# Mutating a minibinder against an arsenical resistance operon repressor

Our target was the arsenical resistance operon repressor from Actinomycetes: MSAIAREQSTEGTQAMASGQECCSLSAGPLSSADAERSASMFKALGDPMRLRLLSHVAAQGCESVCACDLTEPLGISQPTVSHHMKRLVEAGLIVREQRGRWAHYSVVPEAFARLRQVLDLR

Our starting design was a helical minibinder of 90 residues: SDAEFDRAFENFLEMIENDPDYKAIKAAFKGLSEDEFAEKVERVIERKFPRPFEALVRGLMEVDPEDTYKEAEEDVLEDVLNVLMERAAQ

Backbone model:
Amino acid sequence: MSAIAREQSTEGTQAMASGQECCSLSAGPLSSADAERSASMFKALGDPMRLRLLSHVAAQGCESVCACDLTEPLGISQPTVSHHMKRLVEAGLIVREQRGRWAHYSVVPEAFARLRQVLDLR
Amino acid sequence: SDAEFDRAFENFLEMIENDPDYKAIKAAFKGLSEDEFAEKVERVIERKFPRPFEALVRGLMEVDPEDTYKEAEEDVLEDVLNVLMERAAQ
Repeated sequence: MSAIAREQSTEGTQAMASGQECCSLSAGPLSSADAERSASMFKALGDPMRLRLLSHVAAQGCESVCACDLTEPLGISQPTVSHHMKRLVEAGLIVREQRGRWAHYSVVPEAFARLRQVLDLR
Repeated sequence: SDAEFDRAFENFLEMIENDPDYKAIKAAFKGLSEDEFAEKVERVIERKFPRPFEALVRGLMEVDPEDTYKEAEEDVLEDVLNVLMERAAQ
């Protein structure tokens, strides 16, 4: 480093010149294909009700959530749940499994890891 | 809007729940399998409420314009039958 700061201490290792501590995107620029995949996932998340529905599913960790349990806490009808969940499934953010009469949903952790990677500044 | 659709959905359920043919099916609920209940209720919808059901399906399509009519129809019918079955089991 240039000397701008630095007559310094050592409990943290020294940064290489202070100008080089700007955040950058860890994965680099997105390809056209990666941008399209990521954009579809962000578009699915761009709705307040879908974010709330996703949070209820994600709060169960590895366990799935029955579609029948999503209406009361959110104050919406069953087809409204089904409609929003379809958008999340089509984006690859959750998976749907039919169990008898009711659909069950769980998160796709790899999709969320991809979204975090796309936005990962360091 | 979701709120307008949600109200229409509940109104449709109430229309079915007040129908004498449905009331007979509900009264026989314990003697029916899930598939038998669903089939009988679907026939009531087709026979007595085809236009209100179509209006409900088209209402969902206004909320989600990417659905085909057949996709929206299947989603609405499944949810009507499941909710009615849940209520009949209470």

The site centred on the target's stretch from I76 to R87, which runs from a loop into a helix, and on a separate loop carrying R101 and W102. The binder's first helix lay against target S77, P79 and T80. Its third and fourth helices both reached target R101, and the acidic loop between them faced target H83, K86 and R87.

All structures and binding effects here were computed with a model rather than measured. Each mutation was made in the best binder so far, which we'll call the working design, and judged against it.

## D6->E

We began in the first helix with D6->E, which was predicted to impair binding. D6 had rested against target I76 and S77, hydrogen bonding to T80 and to both the side chain and backbone of S77. With glutamate, the model could not place the binder reliably. The charge was unchanged, so those bonds probably depended on aspartate's shorter reach. We kept D6.

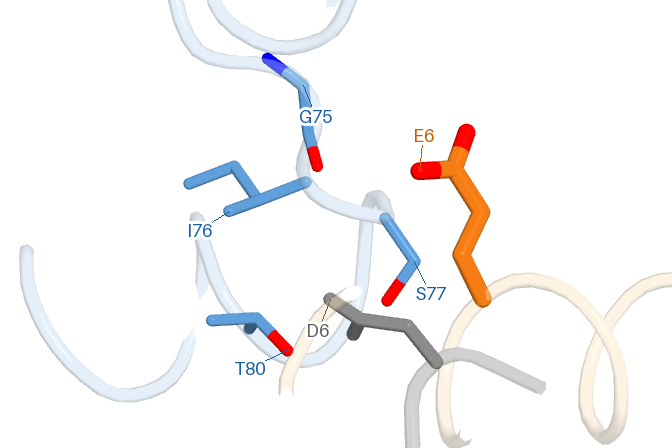
D6->E is shown with the old side chain in gray, the new one in orange, and target G75, I76, S77 and T80 in blue. Here and below, any dashes link polar atoms that lie close in one sampled model; only those that persist from model to model count as bonds in the text.

## E34->K

With E34->K, in the third helix, the modelled interaction got much weaker. E34 had lain against target R101, and the lysine design had no dependable pose. A likely reason is that it put a positive charge beside a positive arginine. E34 stayed.

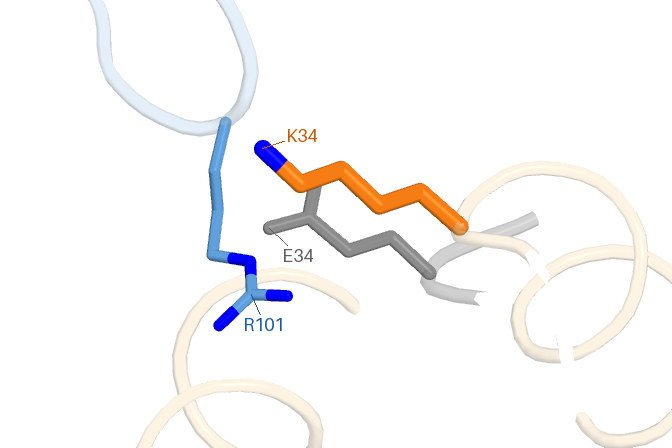
E34->K is shown beside target R101.

## F9->K

Back in the first helix, F9->K was predicted to bind far worse. The F9 ring had covered target S77 and P79, and with lysine the binder's placement became uncertain. Aromatic rings sit well against proline, and a flexible, charged chain was presumably a poor substitute. We kept F9.

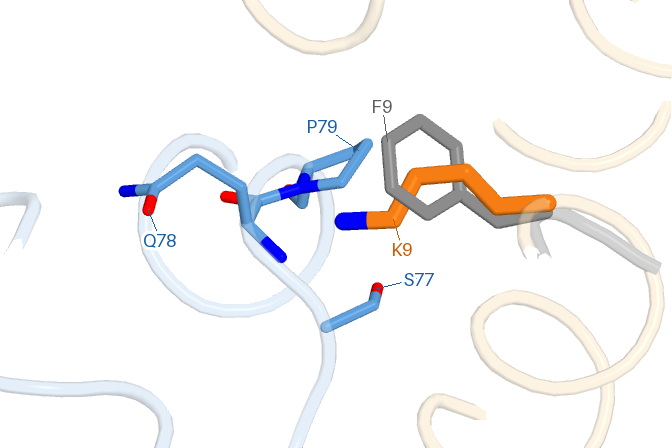
F9->K is laid onto the working design's pose, with target S77, Q78 and P79.

## E34->W

The E34->W design underperformed in silico and was set aside. No trustworthy pose emerged to show whether tryptophan took over glutamate's contact with target R101. The penalty was smaller than with lysine, consistent with removing a negative charge costing less than reversing it.

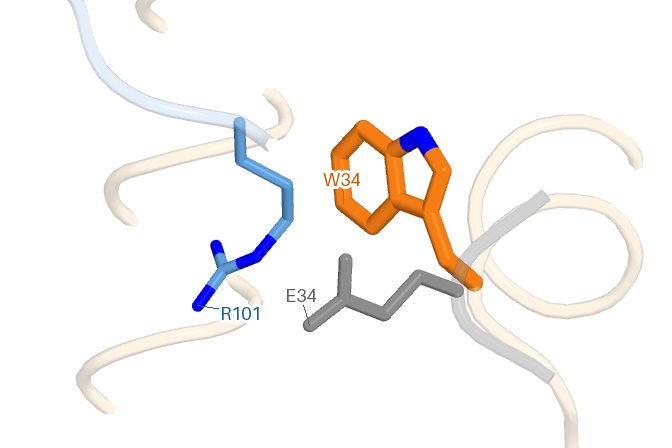
E34->W is shown next to target R101.

## E86->R

In the fourth helix, E86->R was predicted to improve binding. E86 had only grazed target W102. Arginine settled against target W102 and C68, hydrogen bonded to the C68 backbone, and formed a salt bridge with target D69. Its length and positive tip seem to have suited a patch that glutamate could not use. This became the working design.

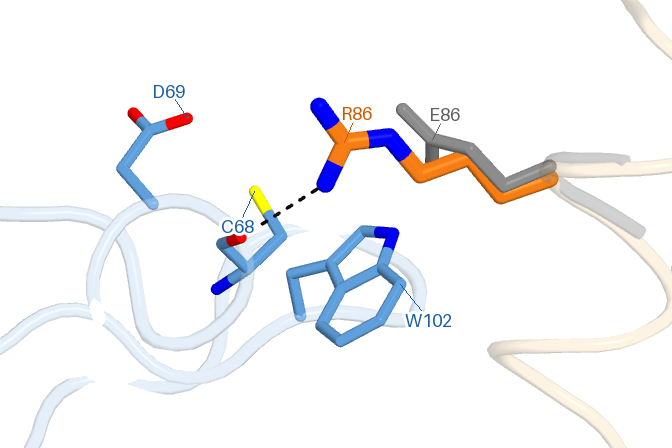
E86->R is shown with target C68, D69 and W102.

## A38->Q

A38->Q, in the third helix, was predicted to impair binding severely. Alanine had made only glancing contact with target R101, and the glutamine design could not be positioned with confidence. Perhaps there was too little room for a larger side chain. We kept A38.

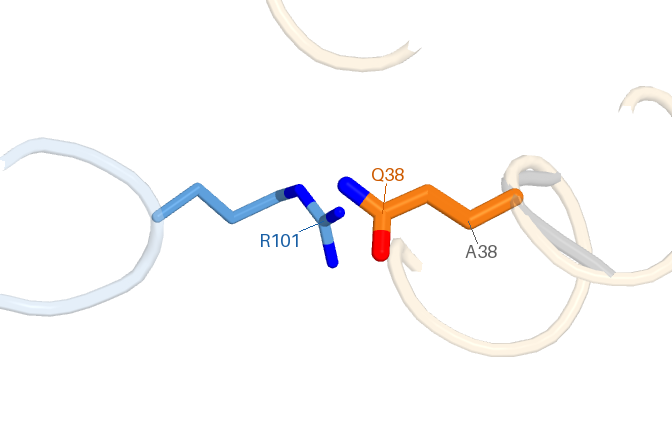
A38->Q is overlaid on the working design's pose, beside target R101.

## V80->I

With V80->I, in the fourth helix, predicted binding was essentially unchanged. Neither valine nor isoleucine made a lasting contact with the target, so the extra carbon probably mattered little to the interface. V80 stayed.

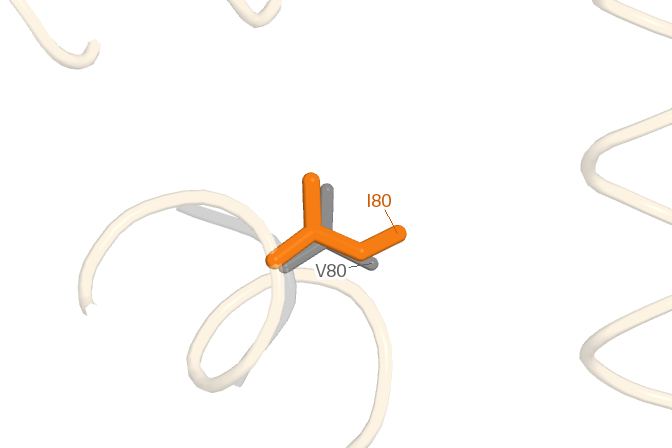
V80->I is shown with no target residue close enough to draw.

## E34->I

The E34->I design was predicted to bind worse. Isoleucine still touched target R101, but the neighbouring binder residue D35 lost its salt bridge to that arginine. Binder E66 also no longer sat near the like charge of target E90, which evidently did not compensate. Taken with lysine and tryptophan, this suggested that negative charge mattered here, and we kept E34.

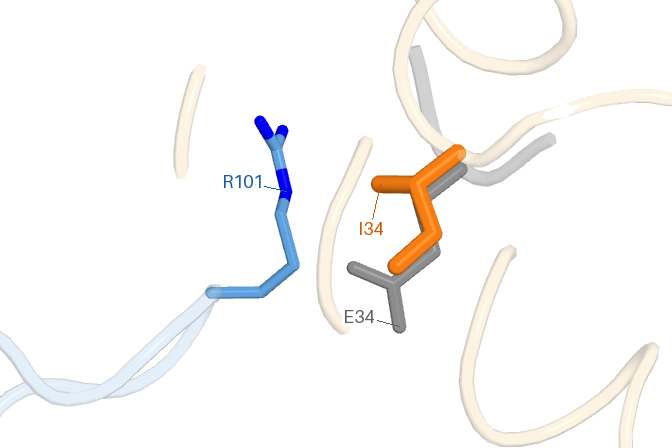
E34->I is shown with target R101.

## D67->L

In the loop before the fourth helix, D67->L made the modelled interaction stronger. D67 had formed a salt bridge with target K86, whereas leucine merely brushed target K86 and R87. Those contacts alone don't explain the gain. Elsewhere, binder L60 came to rest on target P79, which may have helped, as may thinning out the loop's crowded negative charges. We carried L67 forward alongside R86.

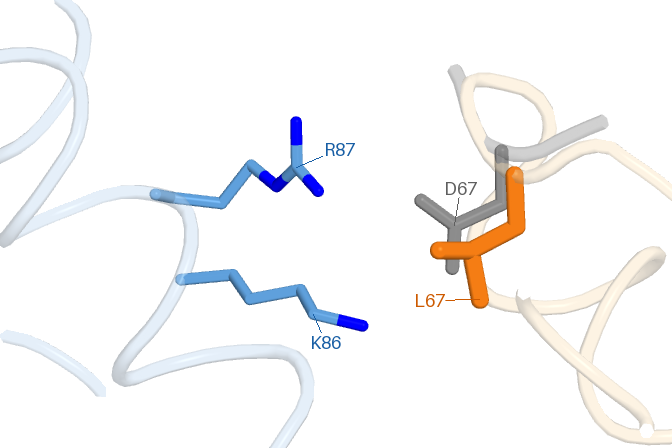
D67->L is shown with target K86 and R87.

## D2->E

Near the binder's N-terminus, D2->E outperformed the working design in silico. D2 had touched target T80 and hydrogen bonded to target H84. Glutamate kept that bond and lay against H84 instead of T80, so its extra length may have suited the histidine.

Other contacts shifted too. Binder D64 replaced D75 in a salt bridge to target K86, binder L60 left target H83, and binder D79 lost its hydrogen bond to target S82. That made the cause hard to isolate. E2 joined the working design.

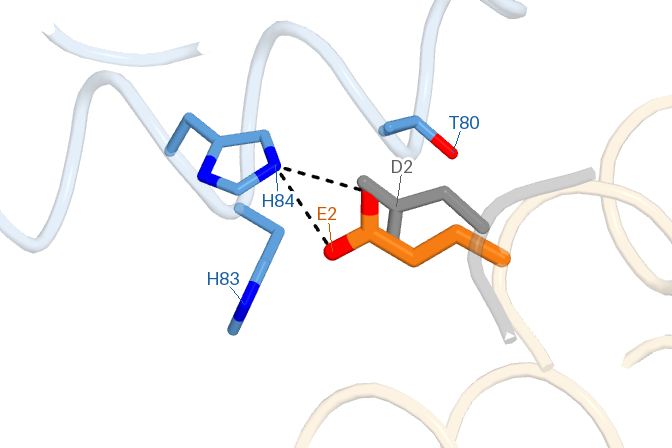
D2->E is shown with target T80, H83 and H84.

## V83->K

The modelled interaction became far weaker with V83->K, in the fourth helix. Valine had sat against target Q78, and lysine exchanged that contact for a hydrogen bond to target T71. Compact, nonpolar packing was apparently worth more than a polar bond at the end of a flexible, charged chain. V83 remained.

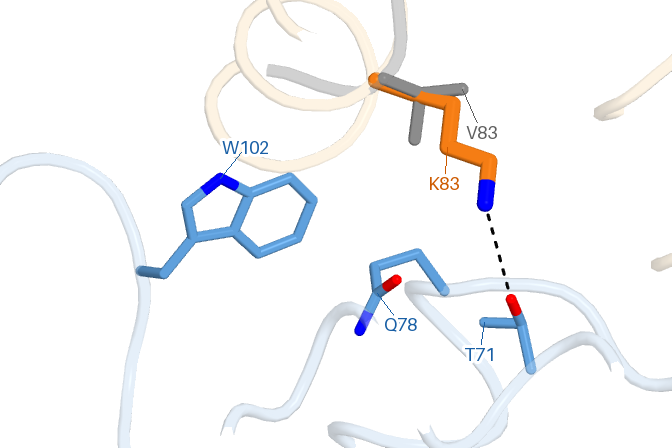
V83->K is shown with target T71, Q78 and W102.

## F9->Y

F9->Y was predicted to impair binding. Tyrosine covered target S77 and P79 just as phenylalanine had, and binder D79 even regained its hydrogen bond to target S82, so the contacts offer no clear explanation. The added hydroxyl may have been awkward to accommodate. A preference for a nonpolar ring would also fit the larger penalty for lysine. We stayed with F9.

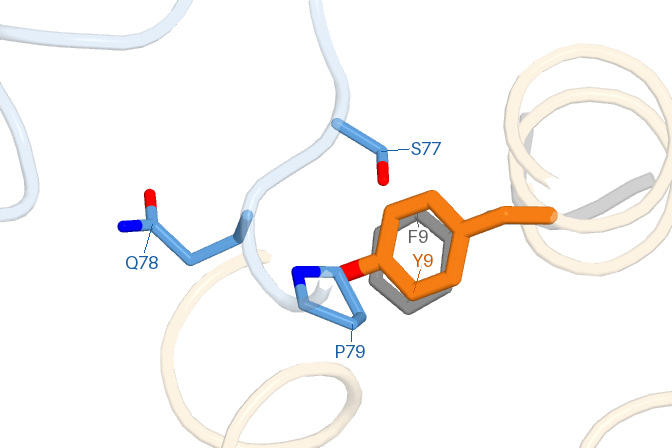
F9->Y is shown with target S77, Q78 and P79.

## L67->Y

Back in the loop, the L67->Y design was predicted to bind better. Leucine had by now only skimmed target K86, while tyrosine packed against both K86 and target H83. The larger ring plausibly supplied a broad contact surface that neither aspartate nor leucine had offered.

Meanwhile, binder E2 gained contact with target T80 and a hydrogen bond to target H83. Binder L60 moved from target P79 back to H83, and binder D64 lost its salt bridge to target K86. Y67 replaced L67 in the working design.

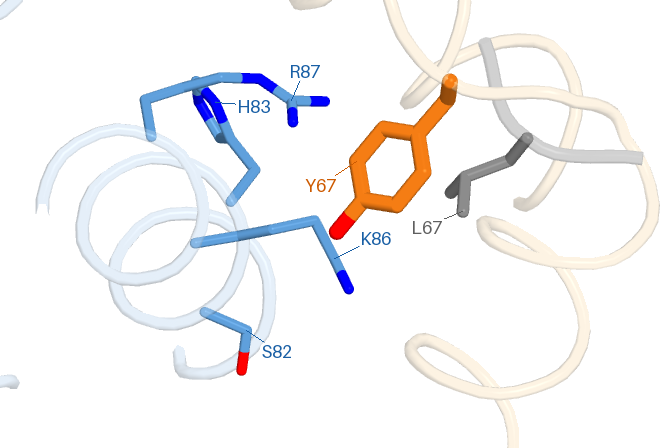
L67->Y is shown with target S82, H83, K86 and R87.

## D79->N

D79->N, in the fourth helix, underperformed in silico. Like aspartate in the working design, asparagine touched target Q78 and P79 and hydrogen bonded to target S82. However, binder E78 lost a salt bridge to target R101. That loss, or the reduced negative charge facing a basic site, could account for the result. We kept D79.

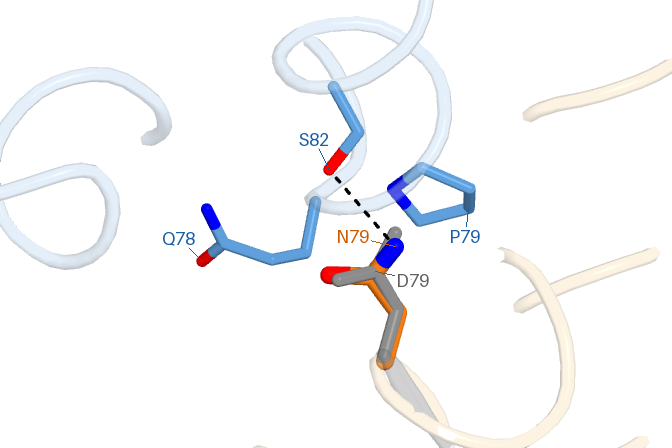
D79->N is shown with target Q78, P79 and S82.

## E66->Y

The loop mutation E66->Y left the modelled interaction about as strong as before. Glutamate had leaned on target R87 and formed a salt bridge with it, but had also sat near the negative target E90. Tyrosine kept only the packing on R87, so the lost attraction and the relieved repulsion may have cancelled. E66 stayed.

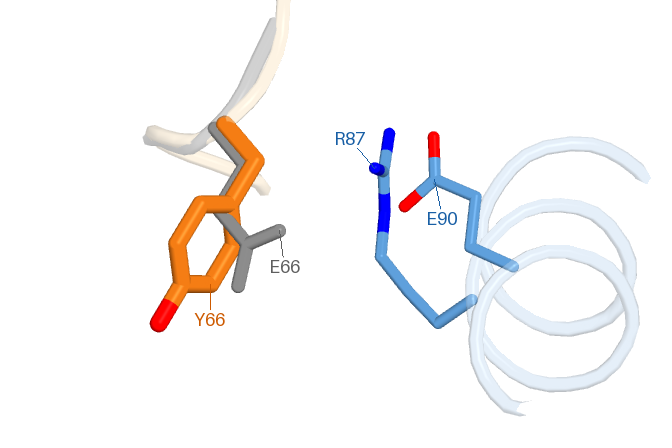
E66->Y is shown with target R87 and E90.

## N82->Y

N82->Y, in the fourth helix, was predicted to bind much worse. Asparagine had nestled against target R101 and W102, hydrogen bonding to both the backbone and side chain of R101. Tyrosine kept the packing and the backbone bond, but traded the side-chain bond for one to target Q98. That modest change only partly explains so large a drop, and the ring may also have crowded the site. We kept N82.

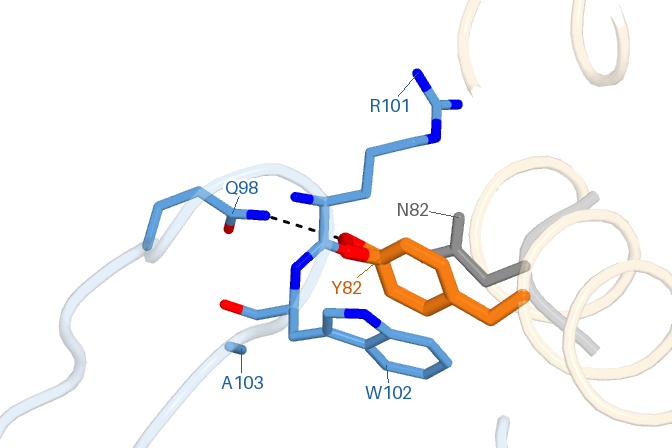
N82->Y is shown with target Q98, R101, W102 and A103.

## D2->E, D67->Y and E86->R together

The best design of the series carried D2->E, D67->Y (by way of leucine) and E86->R. It was predicted to bind far better than the start, with a confidently modelled interface.

Its sequence was: SEAEFDRAFENFLEMIENDPDYKAIKAAFKGLSEDEFAEKVERVIERKFPRPFEALVRGLMEVDPEYTYKEAEEDVLEDVLNVLMRRAAQ

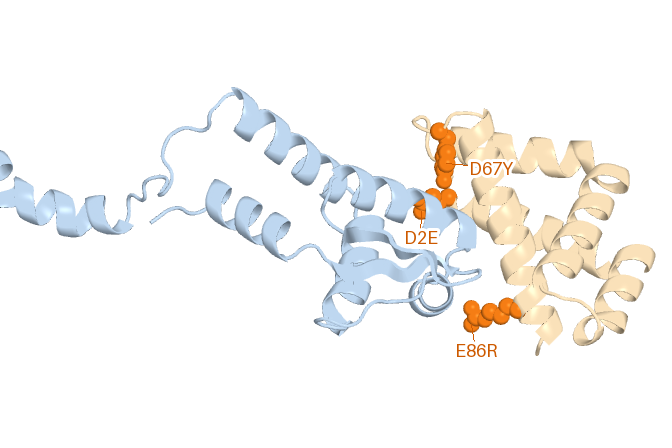
The whole final complex is shown with the target in pale blue, the binder in pale orange, and the changed side chains E2, Y67 and R86 as orange spheres.

So what did this target want from a binder? Around target S77 to T80, the predictions favored a short hydrogen-bonding acid at binder position 6, a nonpolar ring at 9, an acid at 79 and a compact hydrophobic residue at 83. Around target R101, they favored an acid at binder position 34, a small residue at 38 and a short amide at 82, with binder D35 and E78 supplying salt bridges.

The predicted gains came with longer or larger side chains: binder E2 reaching target H83 and H84, binder Y67 covering target H83 and K86, and binder R86 meeting target C68 and W102. That arginine's salt bridge to target D69 was absent from the final model, while its packing and backbone hydrogen bond persisted. Binder positions 66 and 80 each tolerated the one substitution tried.

The predictions argued most strongly against lysine at binder positions 9, 34 and 83, and against added bulk at 38 and 82. They also favored leaving closely fitted contacts alone, since even the conservative D6->E, F9->Y and D79->N weakened the modelled interaction.